# Side-chain choices in a minibinder against ribosomal protein bL17

The binder covers a surface of large ribosomal subunit protein bL17 from Synechococcus sp. that centres on a helix rich in alanine and leucine. Beside this nonpolar stretch lie strands and loops, and several arginines line its edges. The binder, 75 residues long, meets this surface with its first and third helices.

Target sequence: MRHRRRTPHLNKPADQRKALMRALTTALLREGRITTTKARAKAIRATTEKMITLAKDGSLAARRQALAYIYDKELVRSLFEQAPERYRDRPGGYTRILRTVRRRGDGAEMAVIELV

Starting binder: GLGQFRAVYRAVLRDVKDKASGPAAERLIRDQERRFADWLEEVRRRRMSPAEALDQLVPMILAFFGRIARAMAAQ

Backbone model:
Amino acid sequence: MRHRRRTPHLNKPADQRKALMRALTTALLREGRITTTKARAKAIRATTEKMITLAKDGSLAARRQALAYIYDKELVRSLFEQAPERYRDRPGGYTRILRTVRRRGDGAEMAVIELV
Amino acid sequence: GLGQFRAVYRAVLRDVKDKASGPAAERLIRDQERRFADWLEEVRRRRMSPAEALDQLVPMILAFFGRIARAMAAQ
Repeated sequence: MRHRRRTPHLNKPADQRKALMRALTTALLREGRITTTKARAKAIRATTEKMITLAKDGSLAARRQALAYIYDKELVRSLFEQAPERYRDRPGGYTRILRTVRRRGDGAEMAVIELV
Repeated sequence: GLGQFRAVYRAVLRDVKDKASGPAAERLIRDQERRFADWLEEVRRRRMSPAEALDQLVPMILAFFGRIARAMAAQ
């Protein structure tokens, strides 16, 4: 059921968590590697590899899907230009996760996630 | 490097600017831009580890989302 919103976006915790995941995925694609918790690294792996798969497809529909998630038009353009060659011989596995030291305080496992 | 935190922050700002409008939201965005700039300089100056920096950045972002949501609801 479609609902026309009259209130601001981000008023629900789930929307806020989605926005955080989008930001982390965008940063990974821009920087090539980021440090985050292990749980977040695993979660953004899926979205990051989906974006790379869309970029390998290269169709207008794939580009529209990527822009619906990554708002940075120049990043999407660069990704679509580079991914077909960079990942030409890879059917998947475009990221790697390396565990690092635990975070202070809560002891969360930390990881580096990086593009292959 | 500090680039990863700047990249996260830029993505957050684009998302909020896309979803929020009005003078209260614009003021909160400007204030948060200043807070982020100051925080990033602190990360650099104190040579925070990436784990320590992320520990501070995520709650700062979530608090910002909360302030934006409350400001938009009050309109």

All structures and reported effects come from computational prediction, not measurement. Each trial edits the running best, initially the starting binder, and edits carry forward only when the variant ranks higher.

## Trial 1: Phe65Leu

Phe65, in binder helix 3, rests against target Leu10, Gln16 and Ala19. With leucine here, the design ranks lower. Leu65 no longer reaches Ala19, and binder Val58 and Ala69 lose target Leu20 and Asn11, respectively. The smaller side chain probably fills this patch less completely.

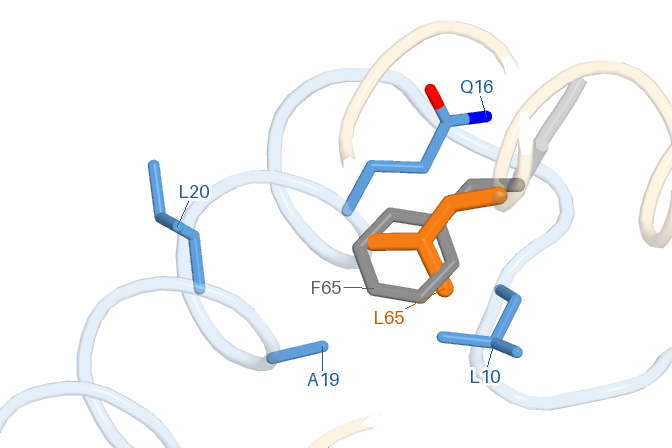
Phe65Leu, with the old side chain in gray, the new one in orange, and target Leu10, Gln16, Ala19 and Leu20 in blue. The close-ups each come from a single predicted structure, whose polar contacts are dashed; a bond that most other predictions lack is treated as absent in the text.

## Trial 2: Gln4His

In binder helix 1, Gln4 lies against target Ile34 and hydrogen-bonds to the backbone of Thr35. The histidine variant is predicted to bind far worse and cannot be placed reliably on the target. A rigid ring may be unable to reproduce the hydrogen bond of glutamine's flexible amide.

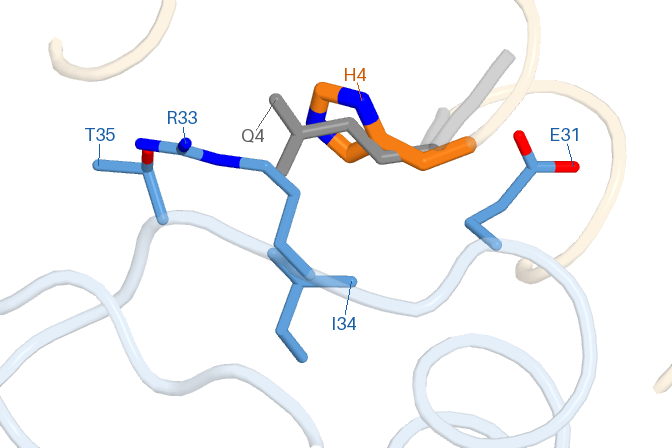
Gln4His beside target Glu31, Arg33, Ile34 and Thr35.

## Trial 3: Gly3Tyr + Ala7Asn

Binder Gly3 grazes target Glu31, while Ala7, one turn along helix 1, sits against target Ala27 and Glu31. The pair ranks far worse, and its position on the target is uncertain. Larger side chains may crowd this close approach, though either edit could be responsible.

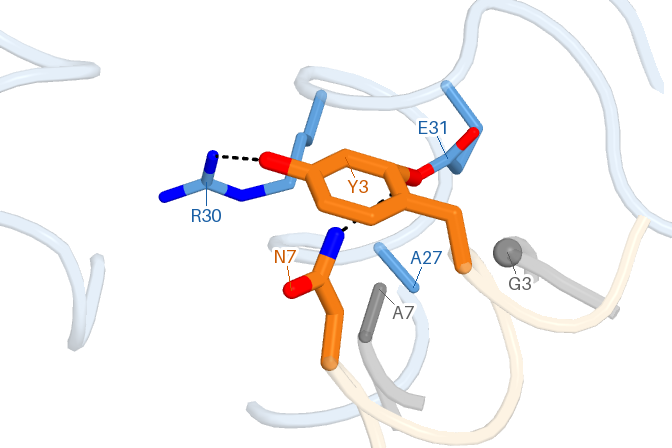
Gly3Tyr + Ala7Asn with target Ala27, Arg30 and Glu31.

## Trial 4: Arg14Pro

Arg14 of binder helix 1 touches target Asp72 and forms a salt bridge with it. Proline is computed to be favorable, and the variant becomes the running best. Pro14 lies against target Tyr71, while binder Val8 gains target Leu24 and binder Asp15 gains target Ala19. Proline usually strains a helix, but a small adjustment here may improve packing enough to offset the lost salt bridge.

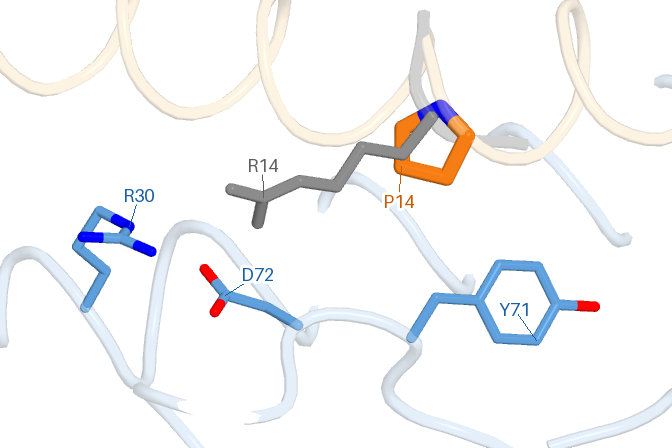
Arg14Pro near target Arg30, Tyr71 and Asp72.

## Trial 5: Phe65Gln

A polar amide replaces the binder ring that covers target Leu10, Gln16 and Ala19. This edit is expected to hurt greatly. Gln65 retains only Gln16, and binder Lys19 loses target Leu10, although binder Asp15 gains a hydrogen bond to target Tyr71. Glutamine is probably too polar to cover the patch well.

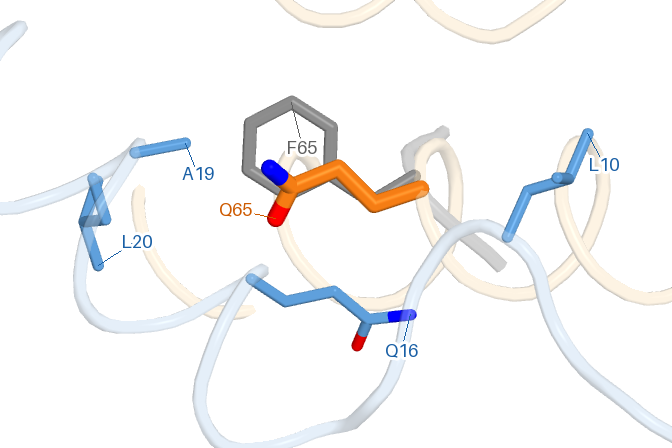
Phe65Gln among target Leu10, Gln16, Ala19 and Leu20.

## Trial 6: Val8Trp

Val8, in binder helix 1, meets Leu24 and Ala27 on the target helix. Tryptophan ranks far lower, and no dependable binding arrangement emerges. The likely difficulty is size, since a space between helices that suits valine may have no room for an indole ring.

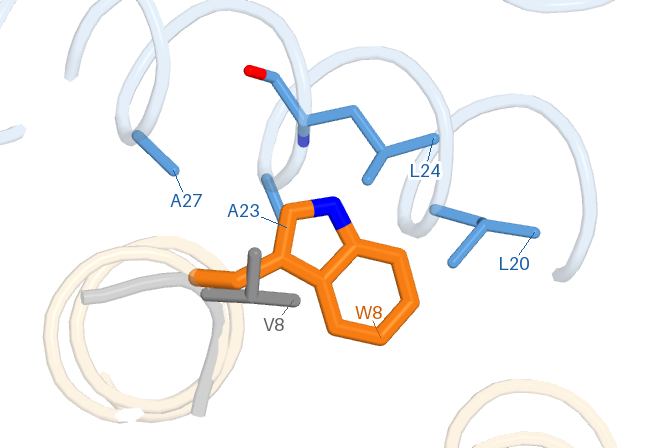
Val8Trp, superimposed on the earlier design, with target Leu20, Ala23, Leu24 and Ala27.

## Trial 7: Val16Met + Val58Asn

Binder Val16 in helix 1 only brushes target Leu10, whereas Val58 in helix 3 contacts target Leu20 and Arg40. The variant is predicted to bind much worse, and its contacts cannot be assigned with confidence. Burying a polar amide beside leucine is a plausible cost, but the methionine may also contribute.

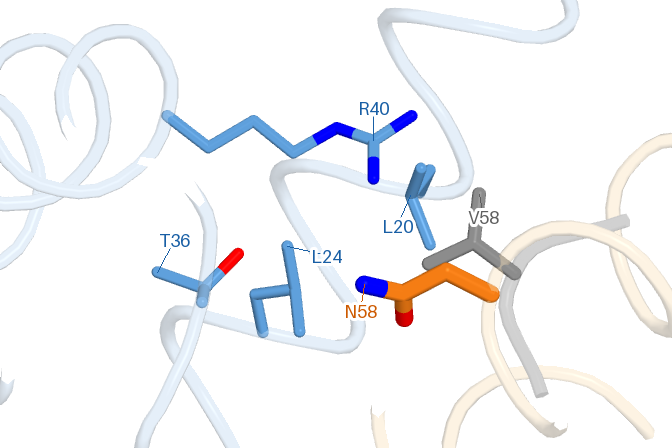
Val58Asn with target Leu20, Leu24, Thr36 and Arg40.

## Trial 8: Gly3Asn + Val58Trp

Binder Gly3 lies at the fringe of target Glu31, and binder Val58 sits against target Leu20 and Arg40. Together the edits are computed to be strongly unfavorable. Asn3 stays peripheral. Trp58 adds target Leu24 and binder Phe65 reaches Leu20, but binder Val8 loses both its partners and Lys19 loses target Leu10. The bulky ring may wedge helix 1 away, although its effect is not isolated.

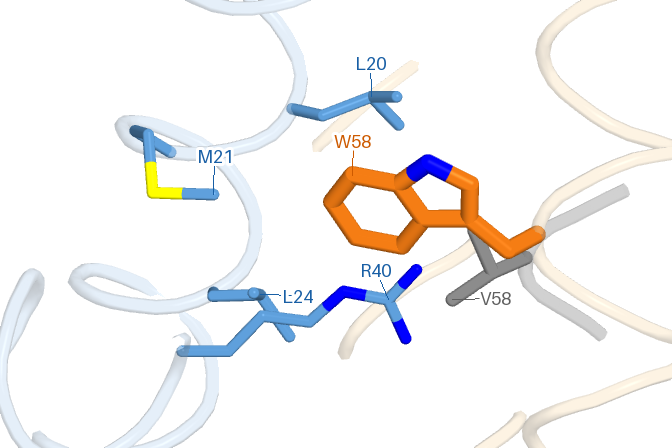
Val58Trp among target Leu20, Met21, Leu24 and Arg40.

## Trial 9: Pro14Arg + Asp18His

In binder helix 1, Pro14 touches target Tyr71, and Asp18 has no lasting partner. The pair ranks higher and becomes the running best. Arg14 recovers its salt bridge to target Asp72, and both new residues contact Tyr71. Binder Ala69 gains target Leu10, while binder Asp15 loses target Ala19.

Because position 14 has reverted, this design differs from the lower-ranked start only by Asp18His. Histidine plausibly helps by offering a ring to Tyr71 and removing a negative charge from the neighbourhood of Asp72.

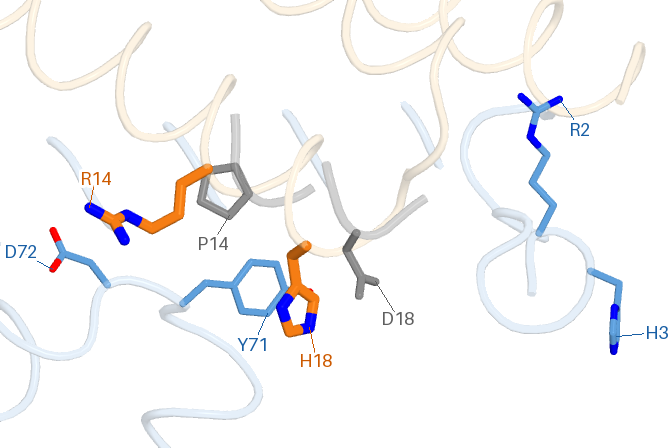
Pro14Arg + Asp18His with target Arg2, His3, Tyr71 and Asp72.

## Trial 10: Phe65Asp

In the running best, Phe65 spans target Leu10, Gln16, Ala19 and Leu20. Aspartate ranks far worse. The binder adopts a different placement, in which Asp65 forms a salt bridge with target Arg40 and touches Met110. The cost of burying a charge probably disfavors the original arrangement.

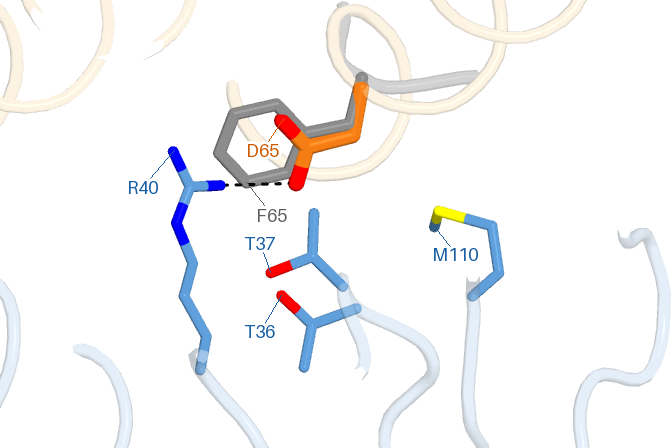
Phe65Asp, with the two binders superimposed, near target Thr36, Thr37, Arg40 and Met110.

## Trial 11: Lys19Tyr

Lys19 of binder helix 1 contacts target Leu10 but also lies near the like charge of target Arg22. The tyrosine variant is predicted to bind far worse. The binder shifts, leaving Tyr19 without a consistent partner. Lysine's slender chain may fit where a ring cannot, outweighing any charge repulsion.

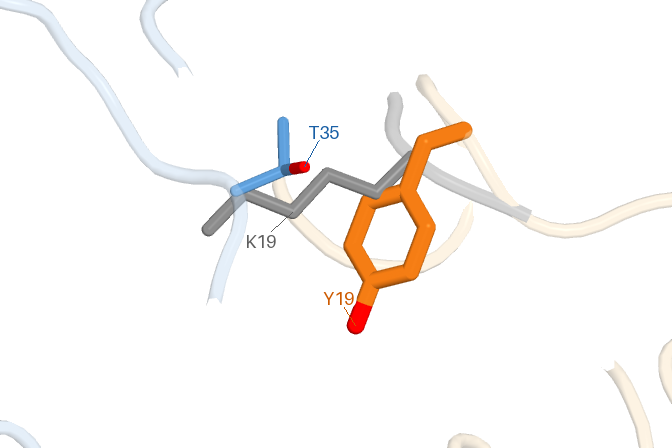
Lys19Tyr, with the two binders superimposed, and target Thr35.

## Trial 12: Phe65Val

A short, branched side chain replaces the binder ring lying across target Leu10, Gln16, Ala19 and Leu20. The result ranks much lower. Val65 keeps only Leu10 and Gln16. A salt bridge from binder Glu52 to target Arg104 and contact between binder Val58 and Leu20 do not compensate. Position 65 appears to need reach as well as nonpolar character.

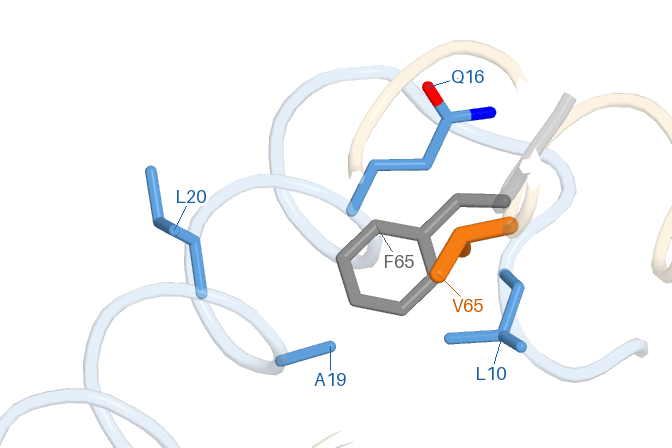
Phe65Val beside target Leu10, Gln16, Ala19 and Leu20.

## Trial 13: His18Trp + Ala69His

Binder His18 rests on target Tyr71, and Ala69 in helix 3 meets target Leu10 and Asn11. Enlarging both is expected to hurt severely. His69 keeps the same partners, but Trp18 hardly reaches Tyr71, and binder Arg14 loses it. Poorer packing around the tyrosine is a possible cause, though crowding at position 69 cannot be excluded.

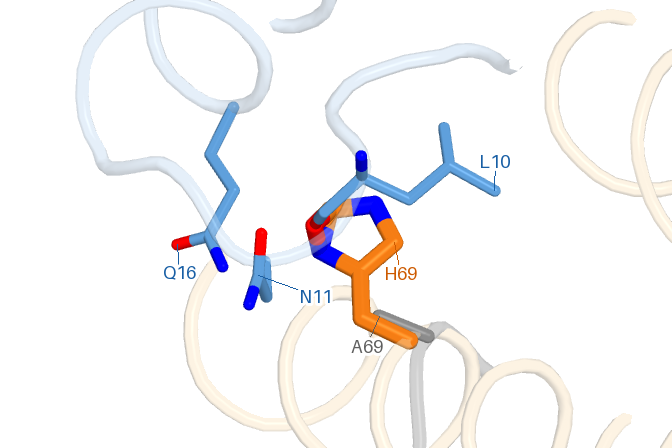
Ala69His with target Leu10, Asn11 and Gln16.

## Trial 14: Lys19Tyr + Ile61Leu

Binder Lys19 touches target Leu10 near Arg22, while Ile61 in helix 3 leans on target Leu20. This combination ranks far lower and yields no trustworthy placement. Lys19Tyr alone is strongly unfavorable in trial 11 and could account for the result, so little can be inferred about Leu61.

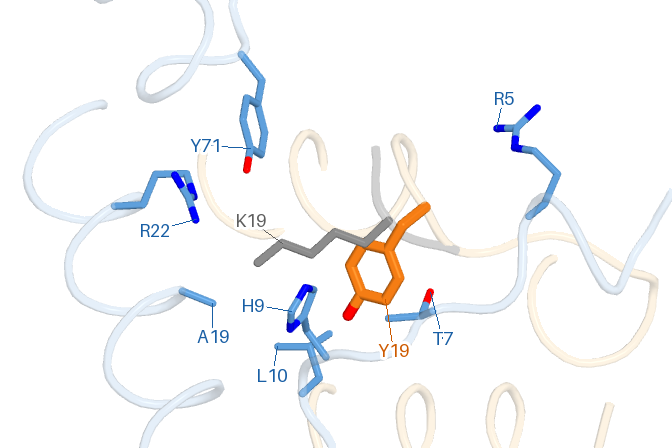
Lys19Tyr, superimposed on the earlier design, with target residues including His9, Leu10, Arg22 and Tyr71.

## Trial 15: Asp15Ile + Phe65Met

Asp15 in binder helix 1 forms a salt bridge with target Arg22 and touches Tyr71, while binder Phe65 covers the patch around target Leu10. The ranking is essentially unchanged, so neither edit is kept. Ile15 trades the salt bridge for packing against target Ala19, Arg22 and Ala23, retaining Tyr71. Met65 holds target Leu10, Gln16 and Ala19, while target Leu20 loses binder positions 61 and 65 but gains Val58. Long, nonpolar methionine may substitute adequately for the ring, or a gain from one edit may mask a loss from the other.

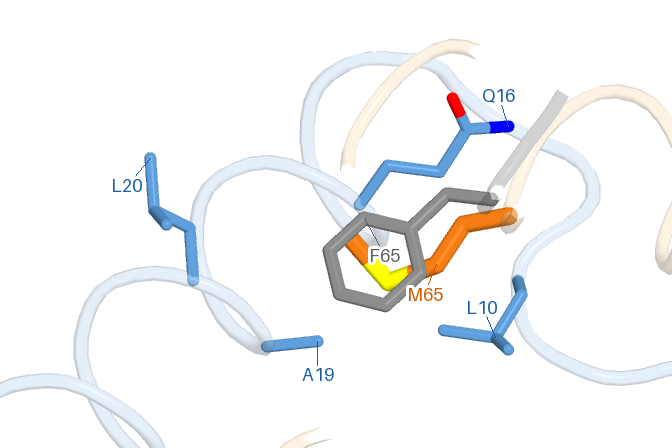
Phe65Met among target Leu10, Gln16, Ala19 and Leu20.

## Trial 16: Asp15Glu

This edit lengthens the binder acid that pairs with target Arg22 and touches Tyr71. Predicted binding stays about the same, and the running best keeps aspartate. Glu15 preserves the salt bridge and lies against target Ala19 and Arg22 instead of Tyr71. Elsewhere, binder Leu62 gains target Leu20, binder Ala69 loses target Asn11, and binder Arg10 approaches the like-charged target Arg30. These changes seem to cancel.

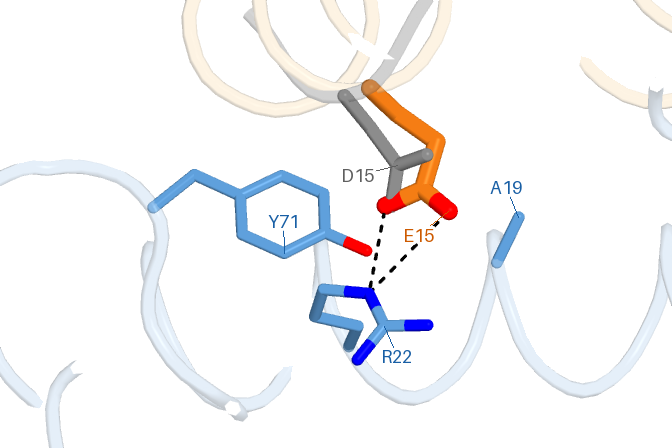
Asp15Glu beside target Ala19, Arg22 and Tyr71.

## Trial 17: Lys17Ala + Pro50Val

Lys17 in binder helix 1 makes no persistent target contact, and Pro50, early in helix 3, touches target Thr35. The pair is computed to be unfavorable. Val50 still meets Thr35, Ala17 remains unengaged, and binder Ala69 loses target Asn11. The contacts do not clearly explain the decline or separate the two edits.

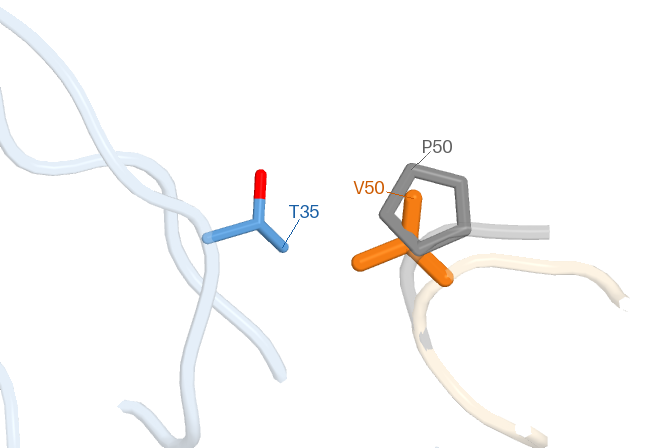
Pro50Val next to target Thr35.

## Trial 18: Leu54Met

Leu54, in binder helix 3, rests against Thr36 on a target strand. The methionine variant is predicted to bind better and becomes the running best. Met54 reaches both target Thr35 and Thr36, and binder Val58 regains target Leu20. An unbranched, flexible side chain probably follows the strand surface more closely.

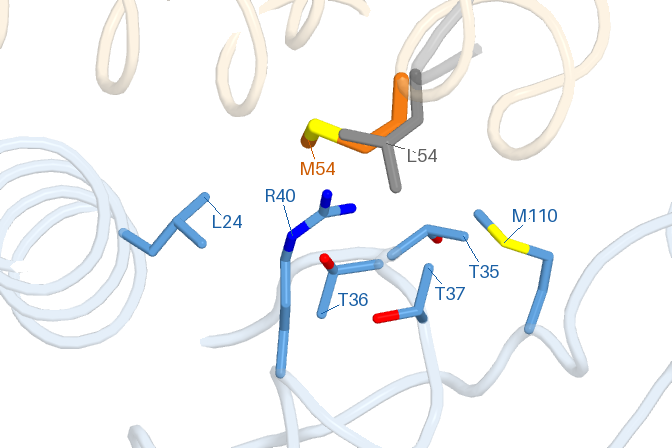
Leu54Met with target Leu24, Thr35, Thr36, Thr37, Arg40 and Met110.

## The best design and what the target favors

The design from trial 18 is the best overall. It carries Asp18His + Leu54Met relative to the start, ranks far higher than that binder, and has a confidently predicted interface.

Final binder: GLGQFRAVYRAVLRDVKHKASGPAAERLIRDQERRFADWLEEVRRRRMSPAEAMDQLVPMILAFFGRIARAMAAQ

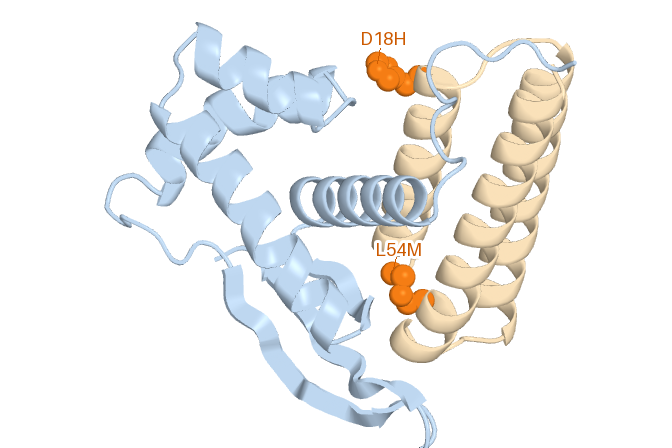
The final complex, with the target in pale blue, the binder in pale orange, and the Asp18His and Leu54Met side chains as orange spheres.

On binder helix 1, the predictions favor Gln4 for its hydrogen bond to the target Thr35 backbone, followed by compact nonpolar residues at positions 7, 8 and 11 against the target helix, although position 11 is untested. His18 is favored beside target Tyr71. The nearby salt bridges appear negotiable: position 14 accepts arginine or proline, and position 15 accepts either acid or, alongside Met65, isoleucine.

On binder helix 3, the predictions favor flexible methionine at position 54 and a large nonpolar side chain at 65, where phenylalanine has the best support. Val58 and Ile61 cover target Leu20, while the unedited Glu52 and Asp55 pair with target Arg104 and Arg103.

The predictions argue against histidine at binder position 4, tryptophan at 8, tyrosine at 19, and short, polar or charged residues at 65. Paired edits also suggest caution with added bulk at 3, 7, 18 and 69, and with polar or very large residues at 58. Overall, the modelled surface rewards side chains that extend packing without displacing their neighbours.